Interviewer: The target is a protein adenylyltransferase from a Clostridiales bacterium.

Its sequence is: MYLKTSFGIMENKILKEYEKKVVAVRLLEMSIAGVTGDFSLNHFISIHKKLFGDVYFFAGEFRKENIAKGSFRFADYRYMENEITRLFQIISKDNIIGNKSIEKDILAEKLAYYSTELNVLHPFREGNGRTIREYIRQMALKLGYIMNYRRISVQEYITASIFSITDISKLKEIYNICLEKIDGI

The starting minibinder is: MSRSDKDFETALEIFRALEEGPKLSKKLLRKWKKIAEKAIKRYRSSDDPEEKLLARAYAVILQAVKRRLR

Computed backbone of the complex, before any changes:
Amino acid sequence: MYLKTSFGIMENKILKEYEKKVVAVRLLEMSIAGVTGDFSLNHFISIHKKLFGDVYFFAGEFRKENIAKGSFRFADYRYMENEITRLFQIISKDNIIGNKSIEKDILAEKLAYYSTELNVLHPFREGNGRTIREYIRQMALKLGYIMNYRRISVQEYITASIFSITDISKLKEIYNICLEKIDGI
Amino acid sequence: MSRSDKDFETALEIFRALEEGPKLSKKLLRKWKKIAEKAIKRYRSSDDPEEKLLARAYAVILQAVKRRLR
Repeated sequence: MYLKTSFGIMENKILKEYEKKVVAVRLLEMSIAGVTGDFSLNHFISIHKKLFGDVYFFAGEFRKENIAKGSFRFADYRYMENEITRLFQIISKDNIIGNKSIEKDILAEKLAYYSTELNVLHPFREGNGRTIREYIRQMALKLGYIMNYRRISVQEYITASIFSITDISKLKEIYNICLEKIDGI
Repeated sequence: MSRSDKDFETALEIFRALEEGPKLSKKLLRKWKKIAEKAIKRYRSSDDPEEKLLARAYAVILQAVKRRLR
């Protein structure tokens, strides 16, 4: 359910606060569920559906309009199907989930690349960041790592994500900080 | 801050502790189990969407606590 009113600023803040609570609970549910799919495009879409299905009517649906953040324009919606299919072909071919002995630095680099490419595509009208972070978290978990996002501030993560459009090194560094090997694996 | 807002913050704090605390006593886990059960009963039948959401949050807590107690 979505609210639009003549007092959009106030109601947008109230809607955003409710959205935050809903998504927080959905993330808790996913945390105890663990890995919820095979990391295909369908798995990525299903994460968005699970997080936002009770908040947005468009949950799990690619946007049908172009969007921007400041001067940065995200991928053209008309080419979204082709571009996102190509990205998931790369993810499948890399098959990092089949490499349980992957070195942490290499894992951080791959995750930073996937996260950045997904963020540049920005396939949904809303909820891209949280969907991407959960997809990345589950991929790390499959490989025996906790992705502890609490090790860095929200601002540091946002800054690194913006910078990753030109250079993924900062986001890779953040992932190296946040990845924690699960004991006994 | 309302009771439900406080209970929501408490749920997040408990879950964070479950994720970060490798050595949680069974006494503490049983205390959290009781807290979660009480919150679920209080909120699951509410007509308020935020209170229904809180019941779901504590259902997650309860599941996590039961897993640790096994």

Designer: However plausible they seem, all the structures and binding effects here are computed, not measured.

Interviewer: What comes of editing the binder from E to R at position 19 and V to I at position 60?

Designer: Predicted affinity is much lower. E19, on helix 1, hydrogen-bonds to target S31 and forms a salt bridge with target R150. Arginine puts a positive charge beside R150, which probably repels it. On helix 3, V60 touches target L28, E29 and I32, while isoleucine keeps only E29, and binder Q63 and R67 also lose I32. Either edit could be costly, and the start remains the working design.

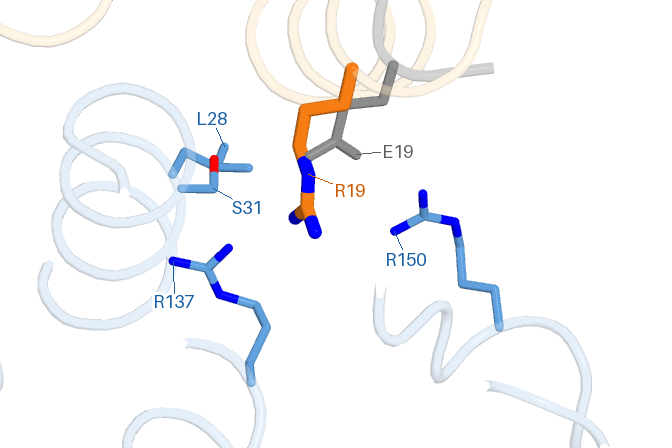
E to R at position 19, with the old side chain gray, the new one orange, and target residues including S31 and R150 blue. The close-ups each come from a single predicted structure, whose polar contacts are dashed; the discussion ignores those that don't recur across predictions.

Interviewer: And E to Q at position 20, with L to R at position 53?

Designer: Predicted binding is far weaker. E20 pairs with target R150, and L53 rests against target K21, V22 and V25. The variant cannot be placed reliably, so I can only infer harm from removing one charge or pushing another against the valines.

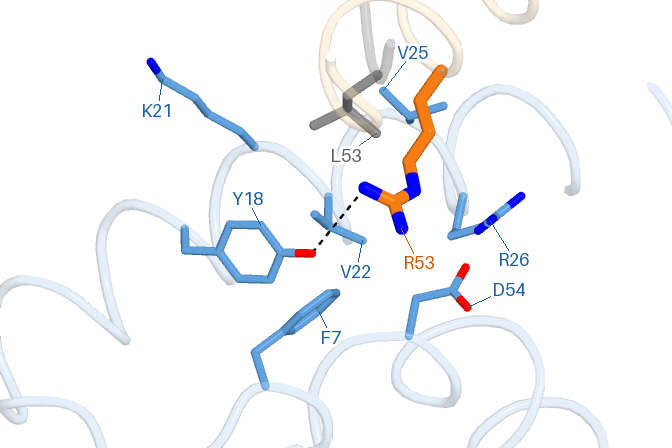
L to R at position 53, near target Y18, K21, V22, V25 and R26.

Interviewer: How about E to D at position 19 and L to A at position 53?

Designer: This design has much lower predicted affinity. Its contacts are uncertain, but both side chains shrink. Aspartate may fall short of target S31 and R150, and alanine would cover less of target V22 and V25.

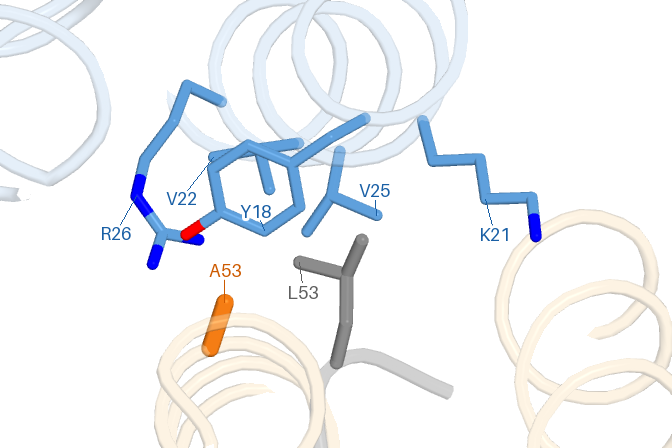
L to A at position 53, beside target K21, V22 and V25.

Interviewer: What about A to V at position 57 and Q to R at position 63?

Designer: Predicted binding is stronger, and this becomes the working design. A57 touched target V25, whereas valine only grazes V25 and L28. R63 meets target I32, as glutamine did. Elsewhere, binder L12, L53 and R56 gain contacts with target L28, Y18 and V25 respectively, though R56 loses its salt bridge to target D54. The benefit may come from a snugger overall fit.

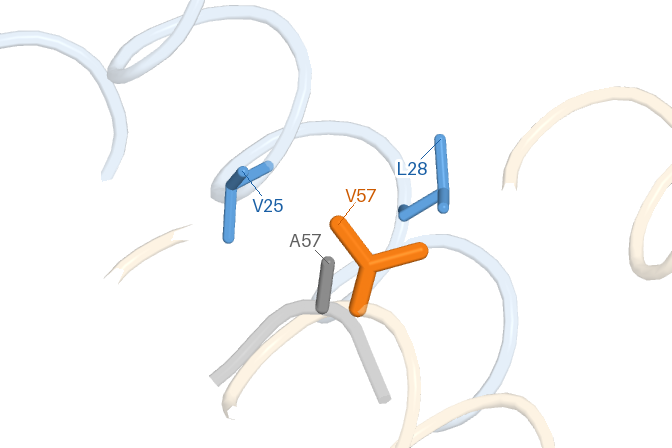
A to V at position 57, with target V25 and L28.

Interviewer: Next, D to N at position 5 and F to R at position 8?

Designer: They give far weaker predicted binding. D5 forms a salt bridge with target K21, while F8 lies against that lysine and target V25. No dependable arrangement emerges, but removing an acid and replacing a ring with a positive charge probably suits the lysine poorly.

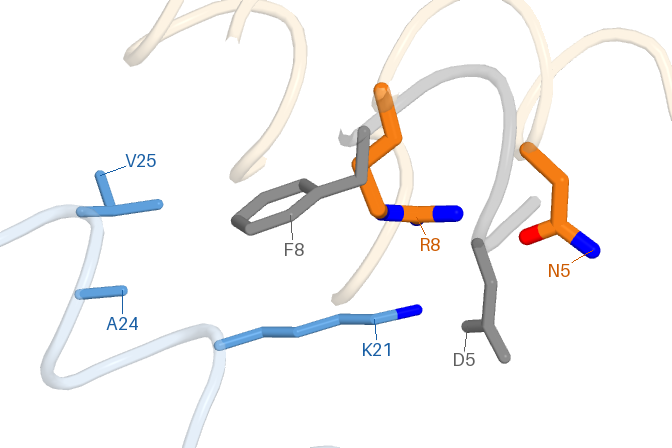
D to N at position 5 and F to R at position 8, overlaid on the earlier pose beside target K21 and V25.

Interviewer: What happens with L to F at position 53 and A to K at position 64?

Designer: Affinity is predicted to be much lower. L53 now nestles among target Y18, K21, V22 and V25, and A64 just brushes target I32. The new contacts are unclear. A rigid ring may crowd the first site, or lysine may suit the nonpolar second site badly.

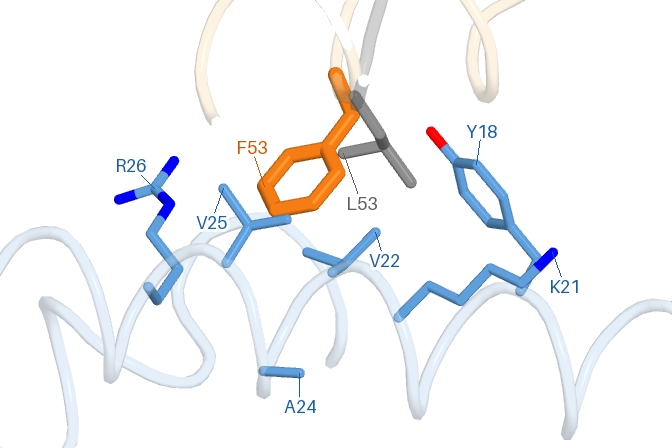
L to F at position 53, overlaid on the earlier pose among target Y18, K21, V22 and V25.

Interviewer: And V to A at position 57, with R to Y at position 63?

Designer: Predicted binding is weaker, so V57 and R63 stay. Alanine still grazes target V25 and L28, and tyrosine still meets target I32, so the local contacts explain little. Binder F15 gains target S31 and I32, but losses may outweigh that: binder L12 leaves target L28, R56 leaves target V25, and R67 loses its hydrogen bond to the target I32 backbone.

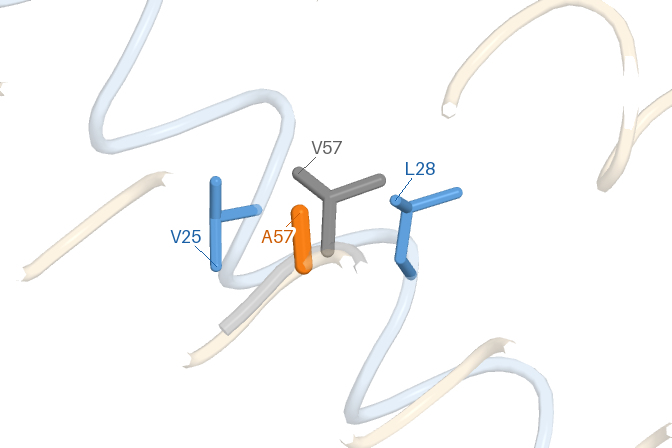
V to A at position 57, with target V25 and L28.

Interviewer: How do F to L at position 8 and F to Y at position 15 fare?

Designer: Predicted affinity is far lower. F8 covers target K21 and V25, and F15 touches target L28. Leucine offers less surface than a ring, and tyrosine adds a hydroxyl to accommodate. Without a trustworthy structure or a single edit, I cannot separate their effects.

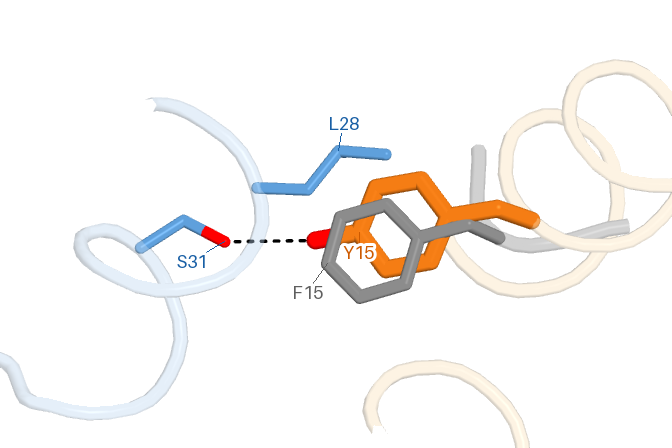
F to Y at position 15, near target L28 and S31.

Interviewer: What about D to F at position 5 and R to Y at position 56?

Designer: Binding is predicted to be much weaker. The variant's placement is uncertain, but neither ring can replace a salt bridge: D5 has one with target K21, and R56 with target E29. Those losses plausibly outweigh any relief from removing a positive charge near target R26.

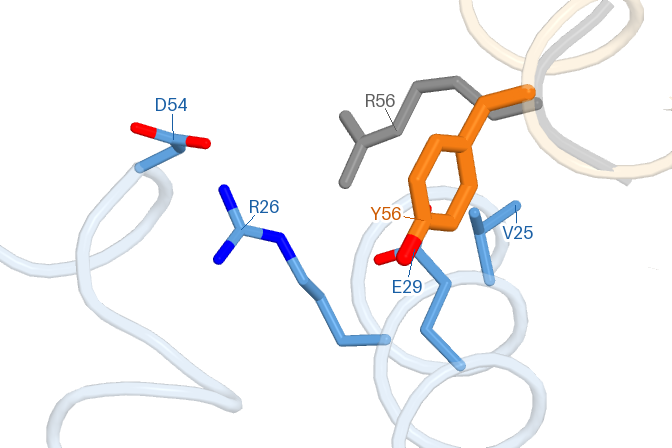
R to Y at position 56, overlaid on the earlier pose beside target V25, R26 and E29.

Interviewer: And E to K at position 20, with A to E at position 64?

Designer: The pair gives much lower predicted affinity. Lysine would turn E20's attraction to target R150 into repulsion, and glutamate would put a charge where alanine skims target I32. Both explanations are inferences, since the complex is poorly defined.

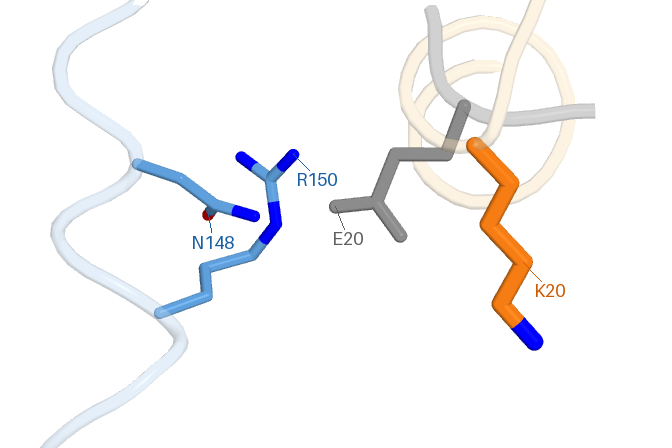
E to K at position 20, overlaid on the earlier pose near target N148 and R150.

Interviewer: What follows from L to V at position 12 and F to Y at position 15?

Designer: Far weaker predicted binding, so the working design stands. Both original residues lean on target L28. The shorter valine may no longer reach it, though there is no reliable geometry to confirm that or to clear the tyrosine.

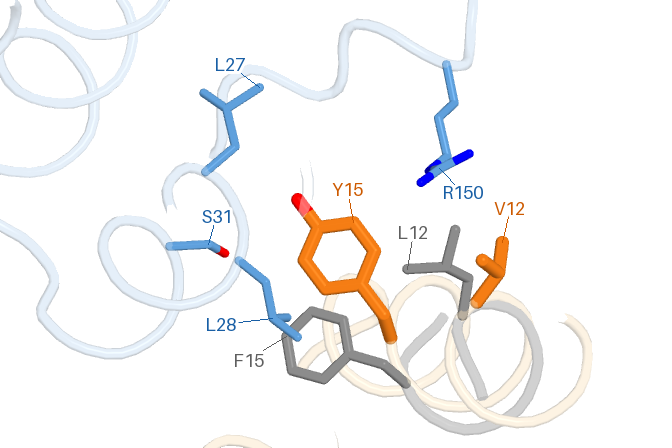
L to V at position 12 and F to Y at position 15, near target L28 and S31.

Interviewer: How about F to Y at position 15 with A to L at position 64?

Designer: Predicted affinity is higher, and both edits join the working design. Y15 keeps the contact with target L28 and adds a hydrogen bond to target S31. L64 settles against target I32, which alanine hardly reached, while binder R67 gives up its packing there. Tyrosine can therefore fit, which casts suspicion on its earlier partner edits at positions 8 and 12, although L64 could be compensating for it here.

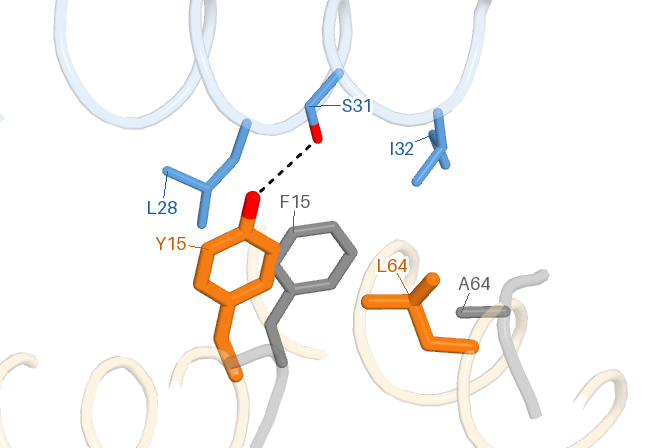
F to Y at position 15 and A to L at position 64, with target L28, S31 and I32.

Interviewer: And R to H at position 16, with R to F at position 63?

Designer: Predicted binding is stronger, so both carry forward. R16 had no consistent partner, whereas histidine lies against target R150. F63 keeps the contact with target I32, and binder V57 now presses on target L28. Binder E19 loses its salt bridge to R150, so that bridge appears dispensable here. Less positive charge near R150 and a nonpolar ring on I32 may both help.

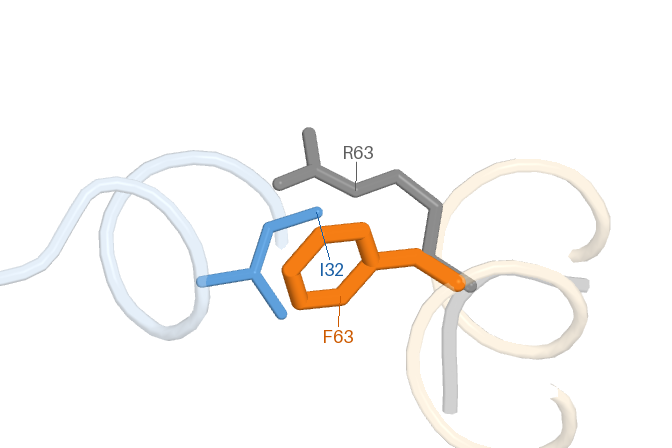
R to F at position 63, beside target I32.

Interviewer: What about R to M at position 56 and V to I at position 57?

Designer: Predicted affinity is much lower. Methionine cannot keep R56's salt bridge to target E29, and isoleucine may overfill the space where V57 meets target V25 and L28. How this variant would sit is unresolved.

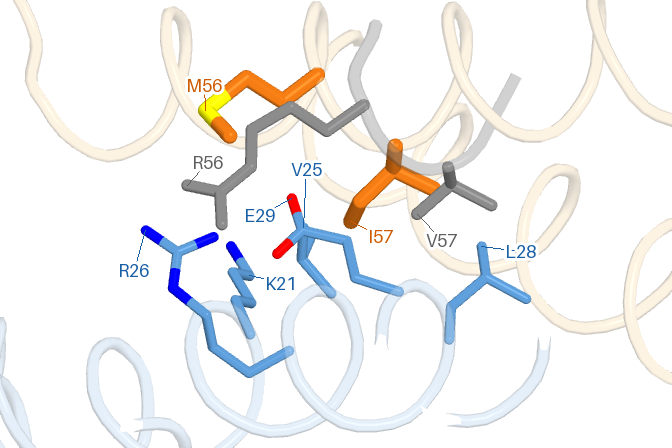
R to M at position 56 and V to I at position 57, near target V25, R26, L28 and E29.

Interviewer: And Y to N at position 15, with H to L at position 16?

Designer: That design has far weaker predicted binding, and neither edit is kept. Its contacts cannot be assigned with confidence. Asparagine is probably too short to span target L28 and S31 as tyrosine does, and leucine may suit target R150 less well than histidine's ring.

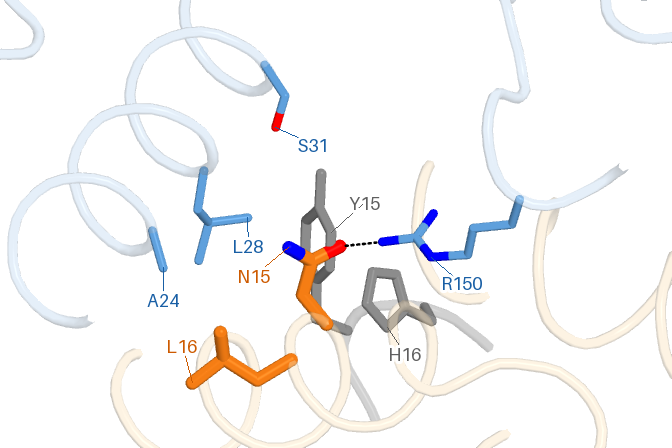
Y to N at position 15 and H to L at position 16, near target L28, S31 and R150.

Interviewer: Which design comes out best overall?

Designer: The working design carrying Y15, H16, V57, F63 and L64. Its predicted affinity is far higher than the start's, and its interface is modelled with confidence.

Its sequence is: MSRSDKDFETALEIYHALEEGPKLSKKLLRKWKKIAEKAIKRYRSSDDPEEKLLARVYAVILFLVKRRLR

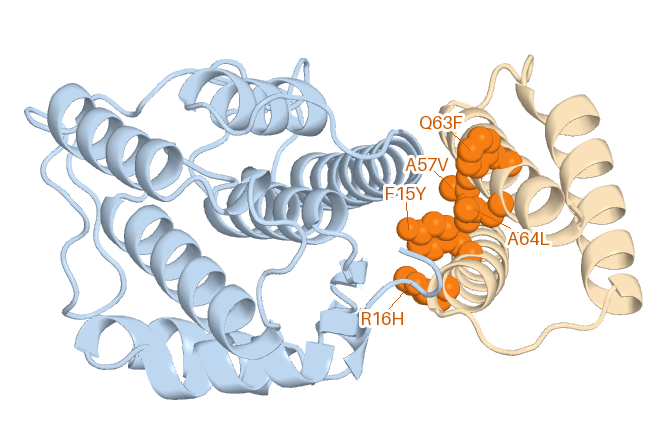
The final complex, with the target pale blue, the binder pale orange, and side chains that differ from the start as orange spheres.

Interviewer: What does this target want from a binder?

Designer: The predictions favor closely fitted nonpolar cover along the target helix from Y18 to I32. Binder F8 and L53 cover the area around target K21 and V25. Binder L12, Y15 and V57 meet target L28, with the tyrosine hydroxyl reaching target S31. Binder V60, F63 and L64 gather around target I32, where larger nonpolar groups at 63 and 64 appear welcome.

Around that strip, they favor complementary partners: binder D5 and E50 for target K21, binder R56 for target E29, and binder E20 plus the H16 ring for target R150.

They disfavor designs that add positive charge near target K21 or R150, remove the charges at binder positions 5, 20 or 56, shrink 8, 12 or 15, replace L53, or put a charge at 64. Because the edits come in pairs, each single-position preference remains an inference.